# Reading a minibinder interface on a lipocalin-like protein

A tyrosine stands on a helix of the target, between a run of hydrophobic helical residues and a stretch of β-sheet. It is a useful landmark on this lipocalin-like domain-containing protein from Chryseobacterium, here paired with an 82-residue minibinder.

Target sequence: MKKLLFTVFTVLSFIGCSNHDDENTQTTSNPVTTQYFHPPTWIQGKWQKDGTSLYKFTNDDFYTIAGSIETSYKSILQQGASLGATSSVPETISETVYEFTIKSGSTNAEYKFKKINSTKIEWVNYPYASTVGAFYLTKQ

Starting binder sequence: QFFFFFFFEIFFEFSKKKKKKKKEILEEIKKEIKEQFDEFLKFLGSISSSGGGKDTSELLFSFLLKFRMKFHEYIAVLVAFN

Backbone model:
Amino acid sequence: MKKLLFTVFTVLSFIGCSNHDDENTQTTSNPVTTQYFHPPTWIQGKWQKDGTSLYKFTNDDFYTIAGSIETSYKSILQQGASLGATSSVPETISETVYEFTIKSGSTNAEYKFKKINSTKIEWVNYPYASTVGAFYLTKQ
Amino acid sequence: QFFFFFFFEIFFEFSKKKKKKKKEILEEIKKEIKEQFDEFLKFLGSISSSGGGKDTSELLFSFLLKFRMKFHEYIAVLVAFN
């Protein structure tokens, strides 16, 4: 189990990390005008639980964090587009809610966050919230 | 004295129940990861028989995207248990 999981994770990291298609998109007149993510100002920054960073938002990107690895989903979706994949990120944005769904083929990955205060948010659709309680994140 | 003993038993029962829920959730996570990985292996088998192309690249991308997001979700669950 661990060897197989490690192998798959390495392949995923290799595809996500070693692709330098951004030179092709930057140097040619082939503009990718689609901005996938539009995070509101209140969620921008790095978010952690009990000292462990998990999520990051910028003005145009969403990241997941695992240790020292930050995964840019803008970059991943742009790489998918260069391979011919069609992706979209429908969003719901307000002063207190940021909800989005990453759609690509059969993948629909939904995230919902709610502002609690200036330094605290809730990951509302945390899969085990009904079992072990609400999932809160603190701004770094 | 009697109060402390009763209190201590309540905390032990609560701890046992919480440990059971964690084990059940971890087993569910293991099962979901195995199912996703088995789907990937079936996809790899179909590539070798059908020859590939842009449909294959889109399917591979969709799977890798889903798996990466699901795996991070499970990391976050483990953080919440500690």
């Amino acid at each position: 189990m661990k060897k197989l999981l490690f192998t798959v994770f390495t392949v995923l990291s290799f595809i996500g990390c070693s692709n330098h298609d951004d030179e092709n998109t930057q140097t040619t007149s082939n503009p990718v005008t689609t901005q996938y993510f539009h995070p509101p100002t209140w969620i921008q920054g790095k978010w952690q639980k009990d000292g462990t960073s998990l999520y990051k938002f910028t003005n145009d990107d969403f990241y997941t964090i695992a240790g020292s690895i930050e995964t840019s989903y803008k970059s991943i979706l742009q790489q998918g587009a260069s391979l011919g994949a069609t992706s979209s990120v429908p969003e719901t944005i307000s002063e207190t809610v940021y909800e989005f769904t990453i759609k690509s083929g059969s993948t629909n990955a939904e995230y919902k966050f709610k502002k609690i205060n200036s330094t605290k948010i809730e990951w509302v659709n945390y899969p085990y919230a009904s079992t072990v309680g609400a999932f809160y994140l603190t701004k770094q | 004295q009697f109060f402390f003993f009763f209190f201590f038993e309540i905390f032990f029962e609560f701890s046992k129940k919480k440990k059971k829920k964690k084990k059940e959730i971890l087993e569910e996570i293991k099962k979901e990861i195995k199912e996703q990985f088995d789907e990937f292996l079936k996809f790899l088998g179909s590539i070798s028989s059908s020859g590939g192309g842009k449909d294959t690249s889109e399917l591979l991308f969709s799977f890798l995207l889903k798996f990466r997001m699901k795996f991070h979700e499970y990391i976050a669950v483990l953080v919440a248990f500690n």

All structures here are computed, and every change in binding is a model's prediction about the interface, not a measurement.

The landmark is target Y73, and the binder lays its second helix across it. Binder L65 and M69 touch the tyrosine, F61 lies against target I76, L77, G80 and A85, and H72 reaches the sheet. Substitutions always refer to the binder. Each mutant is built on and compared with the reference, the best design so far, which is initially the starting binder.

## F3N

Predicted affinity following F3N is maintained, and the reference is unchanged. Neither phenylalanine nor asparagine makes steady target contact from this spot on the binder's first helix. The pose shifts and adds contacts elsewhere, including binder F37 with target L5, but these bring no clear benefit.

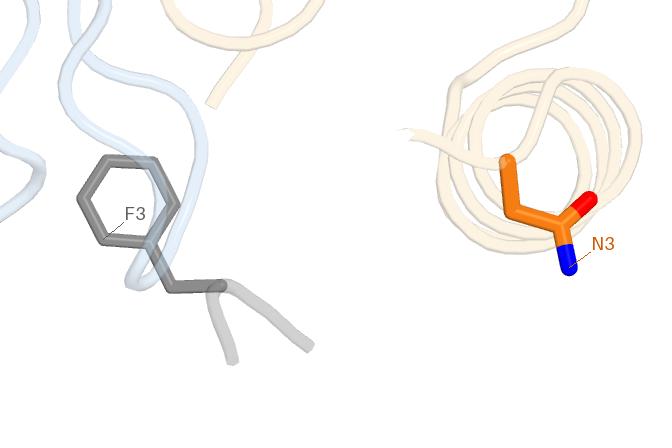
F3N, with the old binder overlaid on the new pose and no target residue near enough to draw; close-ups show old side chains in gray, new ones in orange and target residues in blue. Here and below, any dashes link polar atoms that lie close in one sampled model; the text goes by what most predictions agree on, which may be fewer bonds.

## F40L, F67T and H72F

With F40L, F67T and H72F together, affinity will probably decrease. The mutant cannot be placed reliably on the target and is dropped.

In the reference, binder F40 has no steady contact and F67 only grazes target V8. Binder H72, however, hydrogen-bonds to the backbone of target L54 and I65 while resting against L54, Y55 and T64. Phenylalanine lacks the ring nitrogens for those bonds, making H72F a reasonable suspect, though it is not tested alone.

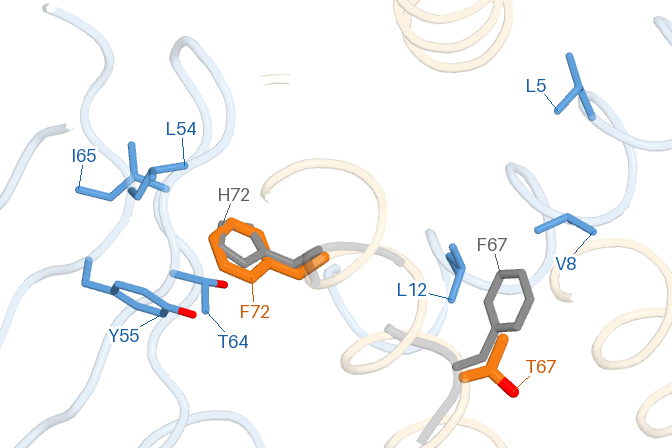
H72F and F67T, with target L5, V8, L12, L54, Y55, T64 and I65.

## F61G, R68V and H72M

Think of F61G, R68V and H72M as a predicted downgrade to binding, so the reference stands. Glycine at 61 gives up the ring's contacts with target I76, L77, G80 and A85. Valine at 68 touches target T64, whereas arginine reached L12 and I76 and hydrogen-bonded to T71. Methionine at 72 keeps histidine's packing partners but not its hydrogen bonds. The pose also shifts, and any of these losses could contribute.

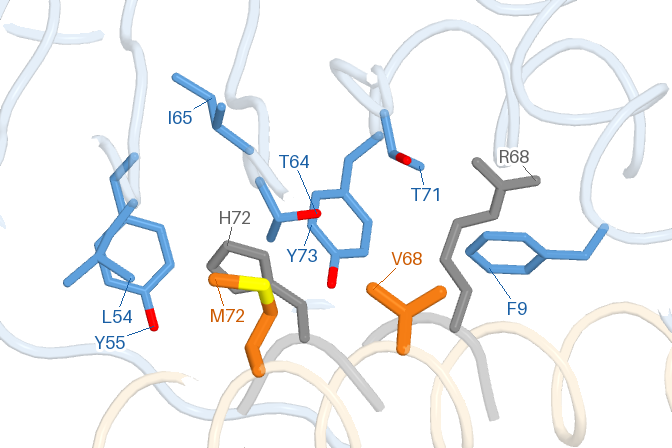
H72M and R68V, with target F9, L54, Y55, T64, I65, T71 and Y73.

## K66E

Predicted affinity decreases following K66E, and the lysine stays. Binder K66 lies against target T107; with glutamate, the modelled placement of the binder becomes uncertain. The substitution shortens the side chain and reverses its charge, but lysine has no salt bridge here to lose, so the contacts leave the cause open.

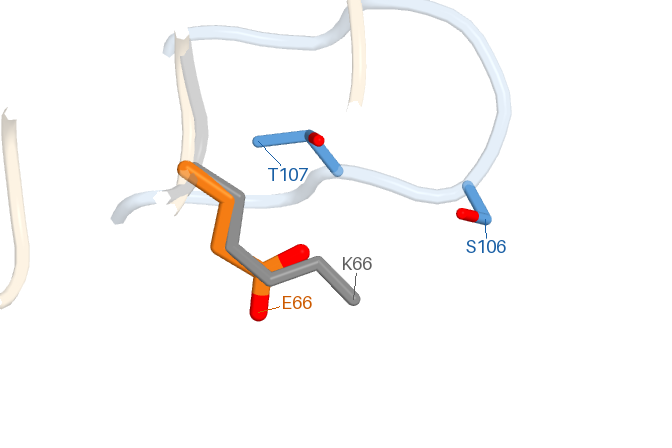
K66E, with target S106 and T107.

## F71H

In the event of F71H, affinity will probably stay put, and the mutant is not adopted. Although position 71 is on the binder's interface helix, neither ring makes steady target contact in this comparison. That may be why a more polar ring is tolerated.

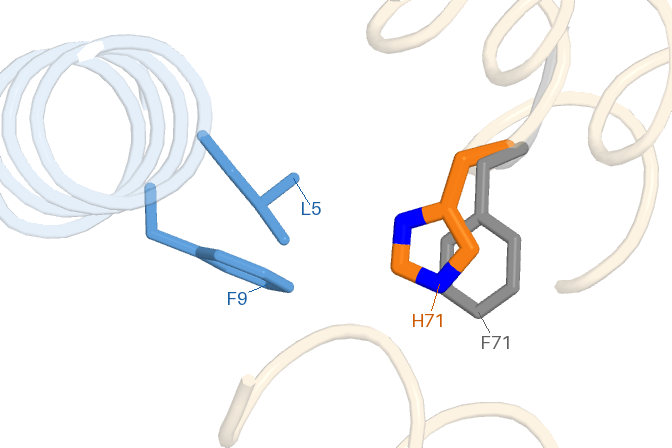
F71H, with target L5 and F9.

## R68Y

Consider R68Y a neutral substitution for predicted binding; arginine remains in the reference. Tyrosine preserves the contact with target L12 and the hydrogen bond to T71, and trades I76 for F9 and Y73. Both side chains offer a long reach and a hydrogen-bonding tip, which suggests that these features matter more here than positive charge.

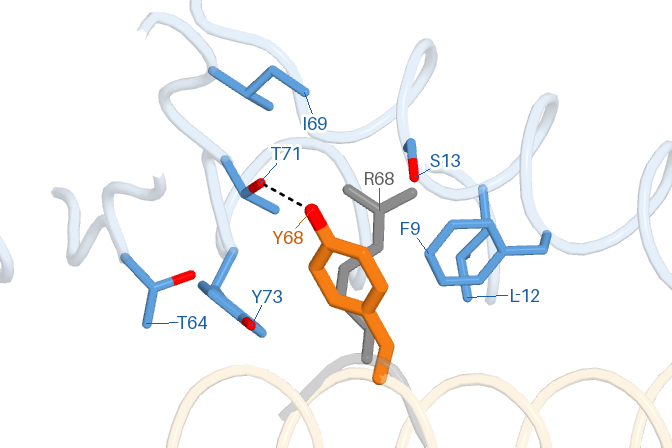
R68Y, with target F9, L12, S13, T64, I69, T71 and Y73.

## K66N, R68D and E73F

Following K66N, R68D and E73F, predicted affinity falls sharply. No dependable arrangement of the complex emerges, and the mutant is discarded.

The substitutions replace the lysine beside target T107, swap the far-reaching arginine for a short acid, and put a rigid ring where binder E73 met target W123 and P127. Their individual costs cannot be separated.

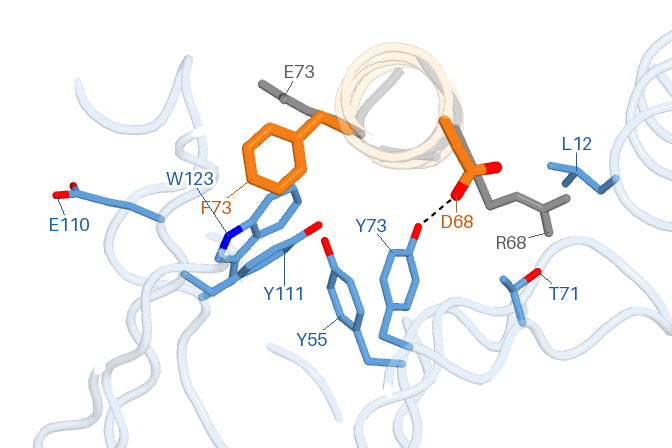
R68D and E73F, with target L12, Y55, T71, Y73, E110, Y111 and W123.

## K66L

With K66L, affinity is expected to decrease, and the reference again keeps lysine. Leucine only brushes target T107. Nearby, binder S62 loses a hydrogen bond to T107, and binder M69 loses contact with target Y111. Since both glutamate and leucine fare worse, lysine's length or positive charge may help seat this part of the helix.

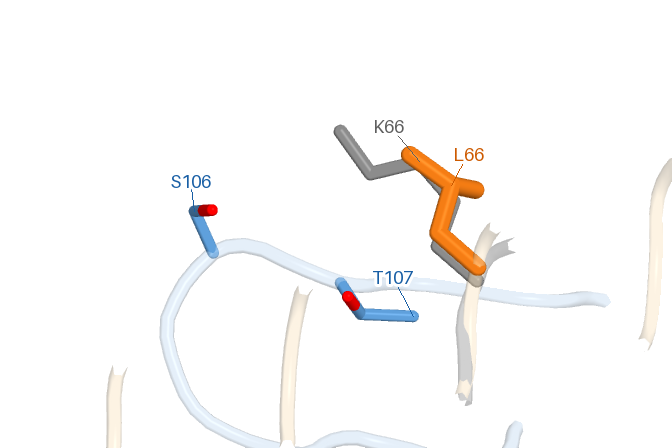
K66L, with target S106 and T107.

## F2L, E58V and M69F

Think of F2L, E58V and M69F as a predicted upgrade to binding. All three carry forward into a new reference.

Position 2 makes no steady contact before or after. Valine at 58 meets target G84 and A85 as glutamate did, but without putting a charge against these small nonpolar residues. Phenylalanine at 69 keeps methionine's contacts with target Y73, I102, A109 and Y111 and adds T107, so a ring plausibly fills this aromatic-lined pocket better.

No substitution can take sole credit. The gain comes even though binder S62 loses its side-chain hydrogen bonds to target S104 and T107.

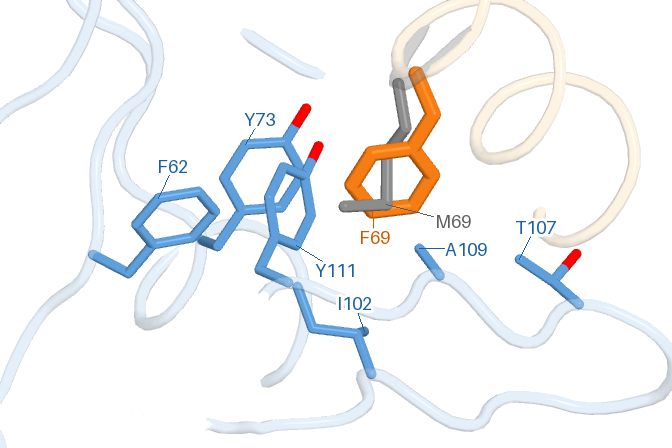
M69F, with target F62, Y73, I102, T107, A109 and Y111.

## S62R

Predicted affinity increases following S62R, which joins the reference. The serine was left with just a hydrogen bond from its backbone to target T107. Arginine keeps that bond and extends along target A85, S104 and G105, hydrogen-bonding to the backbone of T86 and to both the backbone and side chain of S104.

This substitution comes alone, so the credit is its own. The likely reason is that arginine's long stem and multiple donors can bridge polar groups that serine cannot span.

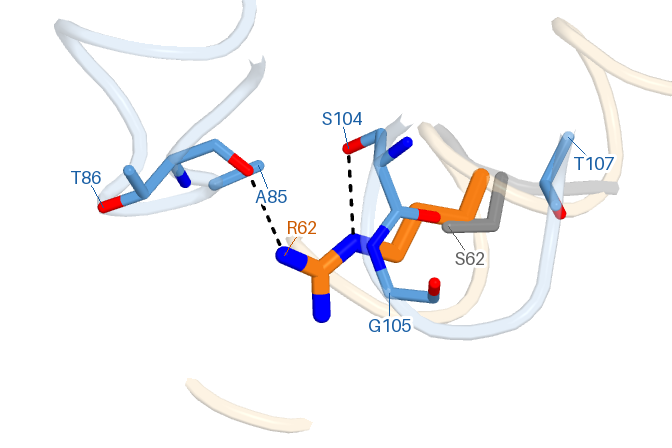
S62R, with target A85, T86, S104, G105 and T107.

## F3N in a new background

When F3N is made on this reference, affinity will probably stay put, so it is not kept. Position 3 again has no steady target partner with either residue. A new contact between binder R68 and target I15 makes no evident difference.

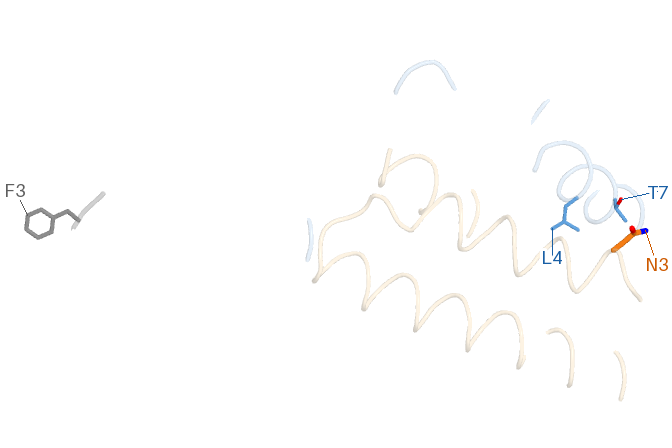
F3N, with the old binder overlaid on the new pose, and target L4 and T7.

## F11L

Regard F11L as neutral for predicted binding, leaving the reference as it is. Neither side chain holds a contact with the target from this first-helix position. Elsewhere, binder K21 gains a hydrogen bond to the backbone of target T131, and binder L26 meets target M1. Extra contacts in a model do not necessarily mean a better design.

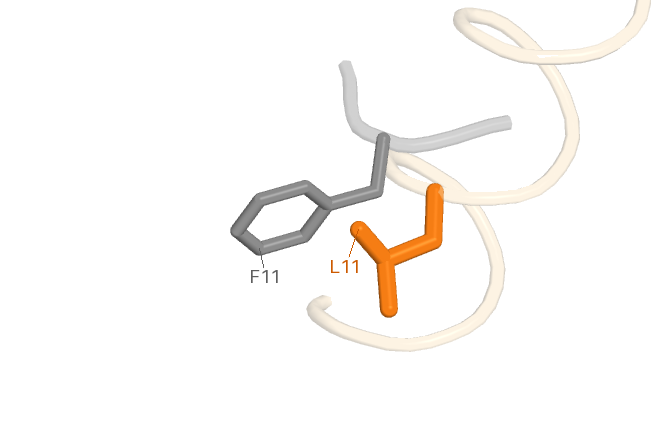
F11L, with the old binder overlaid on the new pose and no target residue near enough to draw.

## S57A, L65E and K66F

Following S57A, L65E and K66F, predicted affinity drops steeply, and none is retained. Position 57 skims target L83 with either residue, and position 66 likewise skims T107.

The clearest change is at 65, where leucine lay against target Y73 and T107. Glutamate instead touches I76 and hydrogen-bonds to S104, while binder R62 loses its backbone bond to T107. A charge in place of hydrophobic packing is plausibly costly, but this mutant also removes K66, whose replacement alone has already hurt.

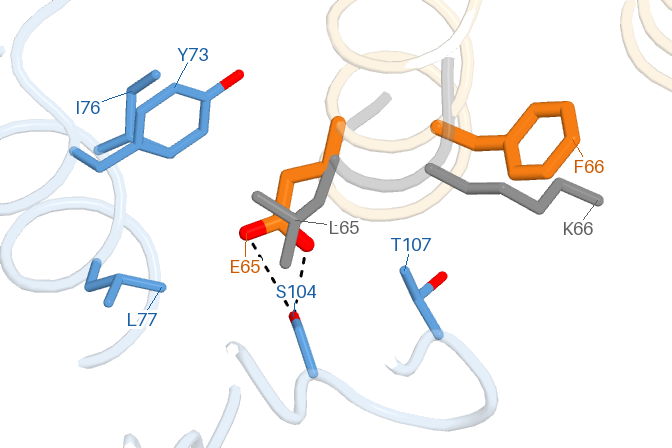
L65E and K66F, with target Y73, I76, L77, S104 and T107.

## K66P

In the event of K66P, affinity will probably decrease, so the reference holds. Proline, like lysine in this reference, makes only glancing contact with target T107. Binder R62, about one helical turn away, loses its hydrogen bonds to target S104 and T107. Proline lacks the amide hydrogen a helix needs and may distort this turn, on top of whatever is lost with the lysine.

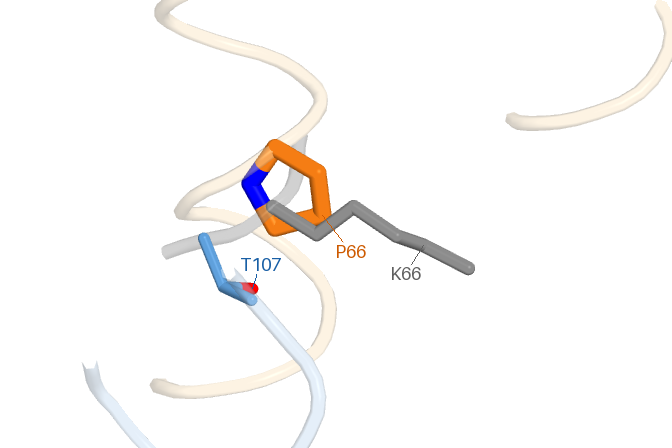
K66P, with target T107.

## I75H

Think of I75H as an expected upgrade to binding; it enters the reference. Isoleucine only just reaches target L54 and A66, whereas histidine settles against A66. Its flat ring may fit this part of the sheet better than a branched side chain does. No new hydrogen bond appears, so the structural explanation is modest.

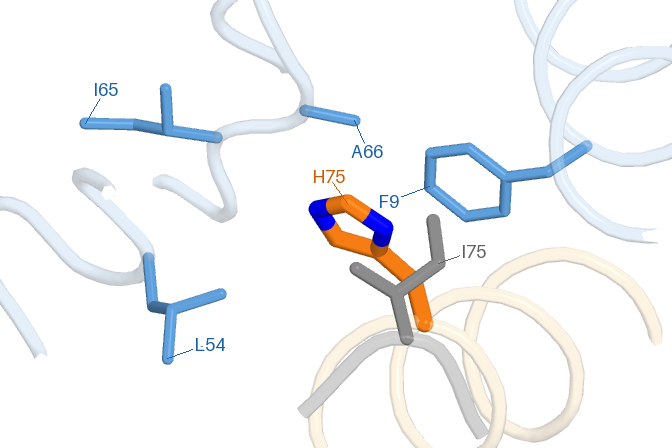
I75H, with target F9, L54, I65 and A66.

## Q1L

Predicted affinity is maintained following Q1L, and glutamine stays. Neither residue engages the target steadily from the binder's N-terminus, so the added hydrophobicity has no obvious partner.

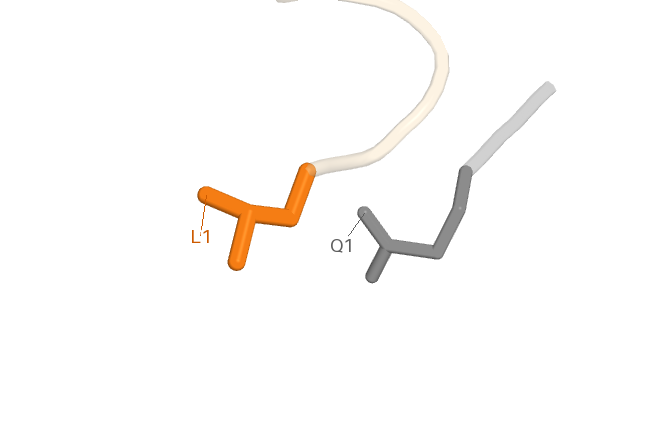
Q1L, with the old binder overlaid on the new pose and no target residue near enough to draw.

## Q1L, F14G and G51P

With Q1L, F14G and G51P combined, affinity will probably decrease, and the mutant is set aside. None of these positions has steady target contact before or after, yet the interface rearranges. Binder R62 leaves target A85, binder F69 leaves target Y111, and binder H72 trades its bond to the target L54 backbone for one to Y55.

Q1L alone is neutral, which points toward the other substitutions. Glycine can destabilize the first helix and proline can constrain the connecting loop, so an indirect effect through the binder's fold is plausible.

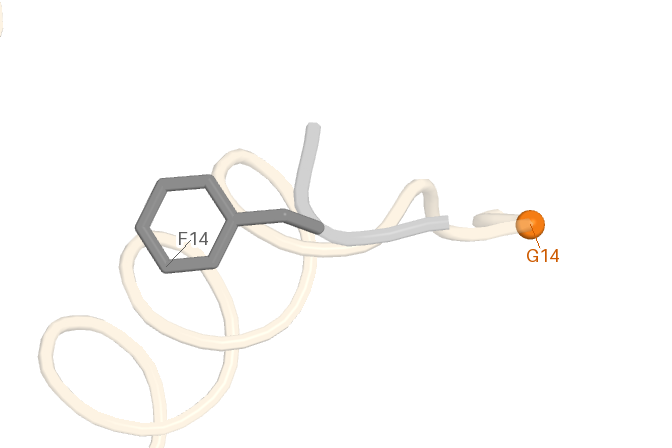
F14G, with the old binder overlaid on the new pose and no target residue near enough to draw.

## The resulting design

The best design carries F2L, E58V, S62R, M69F and I75H. Its interface is modelled with confidence, and its predicted binding is far better than that of the starting binder.

Final binder sequence: QLFFFFFFEIFFEFSKKKKKKKKEILEEIKKEIKEQFDEFLKFLGSISSSGGGKDTSVLLFRFLLKFRFKFHEYHAVLVAFN

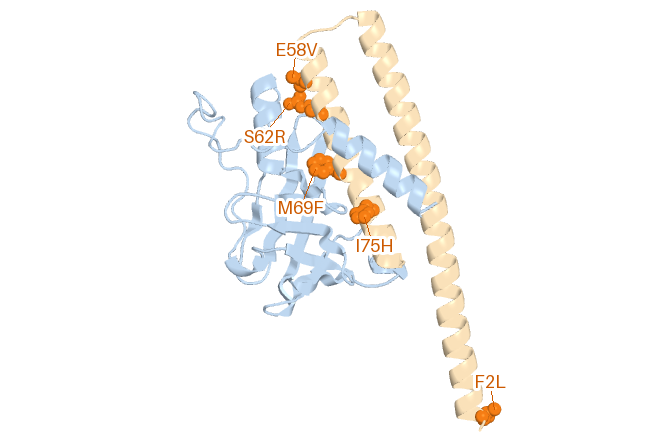
The final complex, with the target in pale blue, the binder in pale orange and side chains that differ from the start as orange spheres.

## What this target wants from a binder

The predictions favor an interface carried by the binder's second helix. Its hydrophobic center places binder F61 against the target helix bearing I76 and L77, and binder L65 and F69 around target Y73. Valine suits position 58, although its benefit, like that of F69, is seen only in combination. Further along, binder A76, V77, V79 and A80 meet target residues including L54, W123, Y128 and F135; these positions are untested.

Around that center, the predictions favor side chains with reach or polar rings. Arginine at 62 bridges target T86 and S104, histidine at 72 bonds to the backbone of target L54 and I65, and histidine at 75 covers target A66. Position 68 accepts arginine or tyrosine. Lysine is preferred at 66 despite its light contact, since every mutant replacing it fares worse.

The predictions advise caution with glycine at 61, an acid at 65, short side chains at 68 and loss of histidine at 72, though each appears only alongside other substitutions. Positions 1, 3 and 11 tolerate the changes tried. So does 71, but its phenylalanine meets target V8, F9 and L12 in the final model, so that tolerance may not carry over. Finally, be wary of glycine or proline substitutions that could disturb the binder's fold, even away from the interface.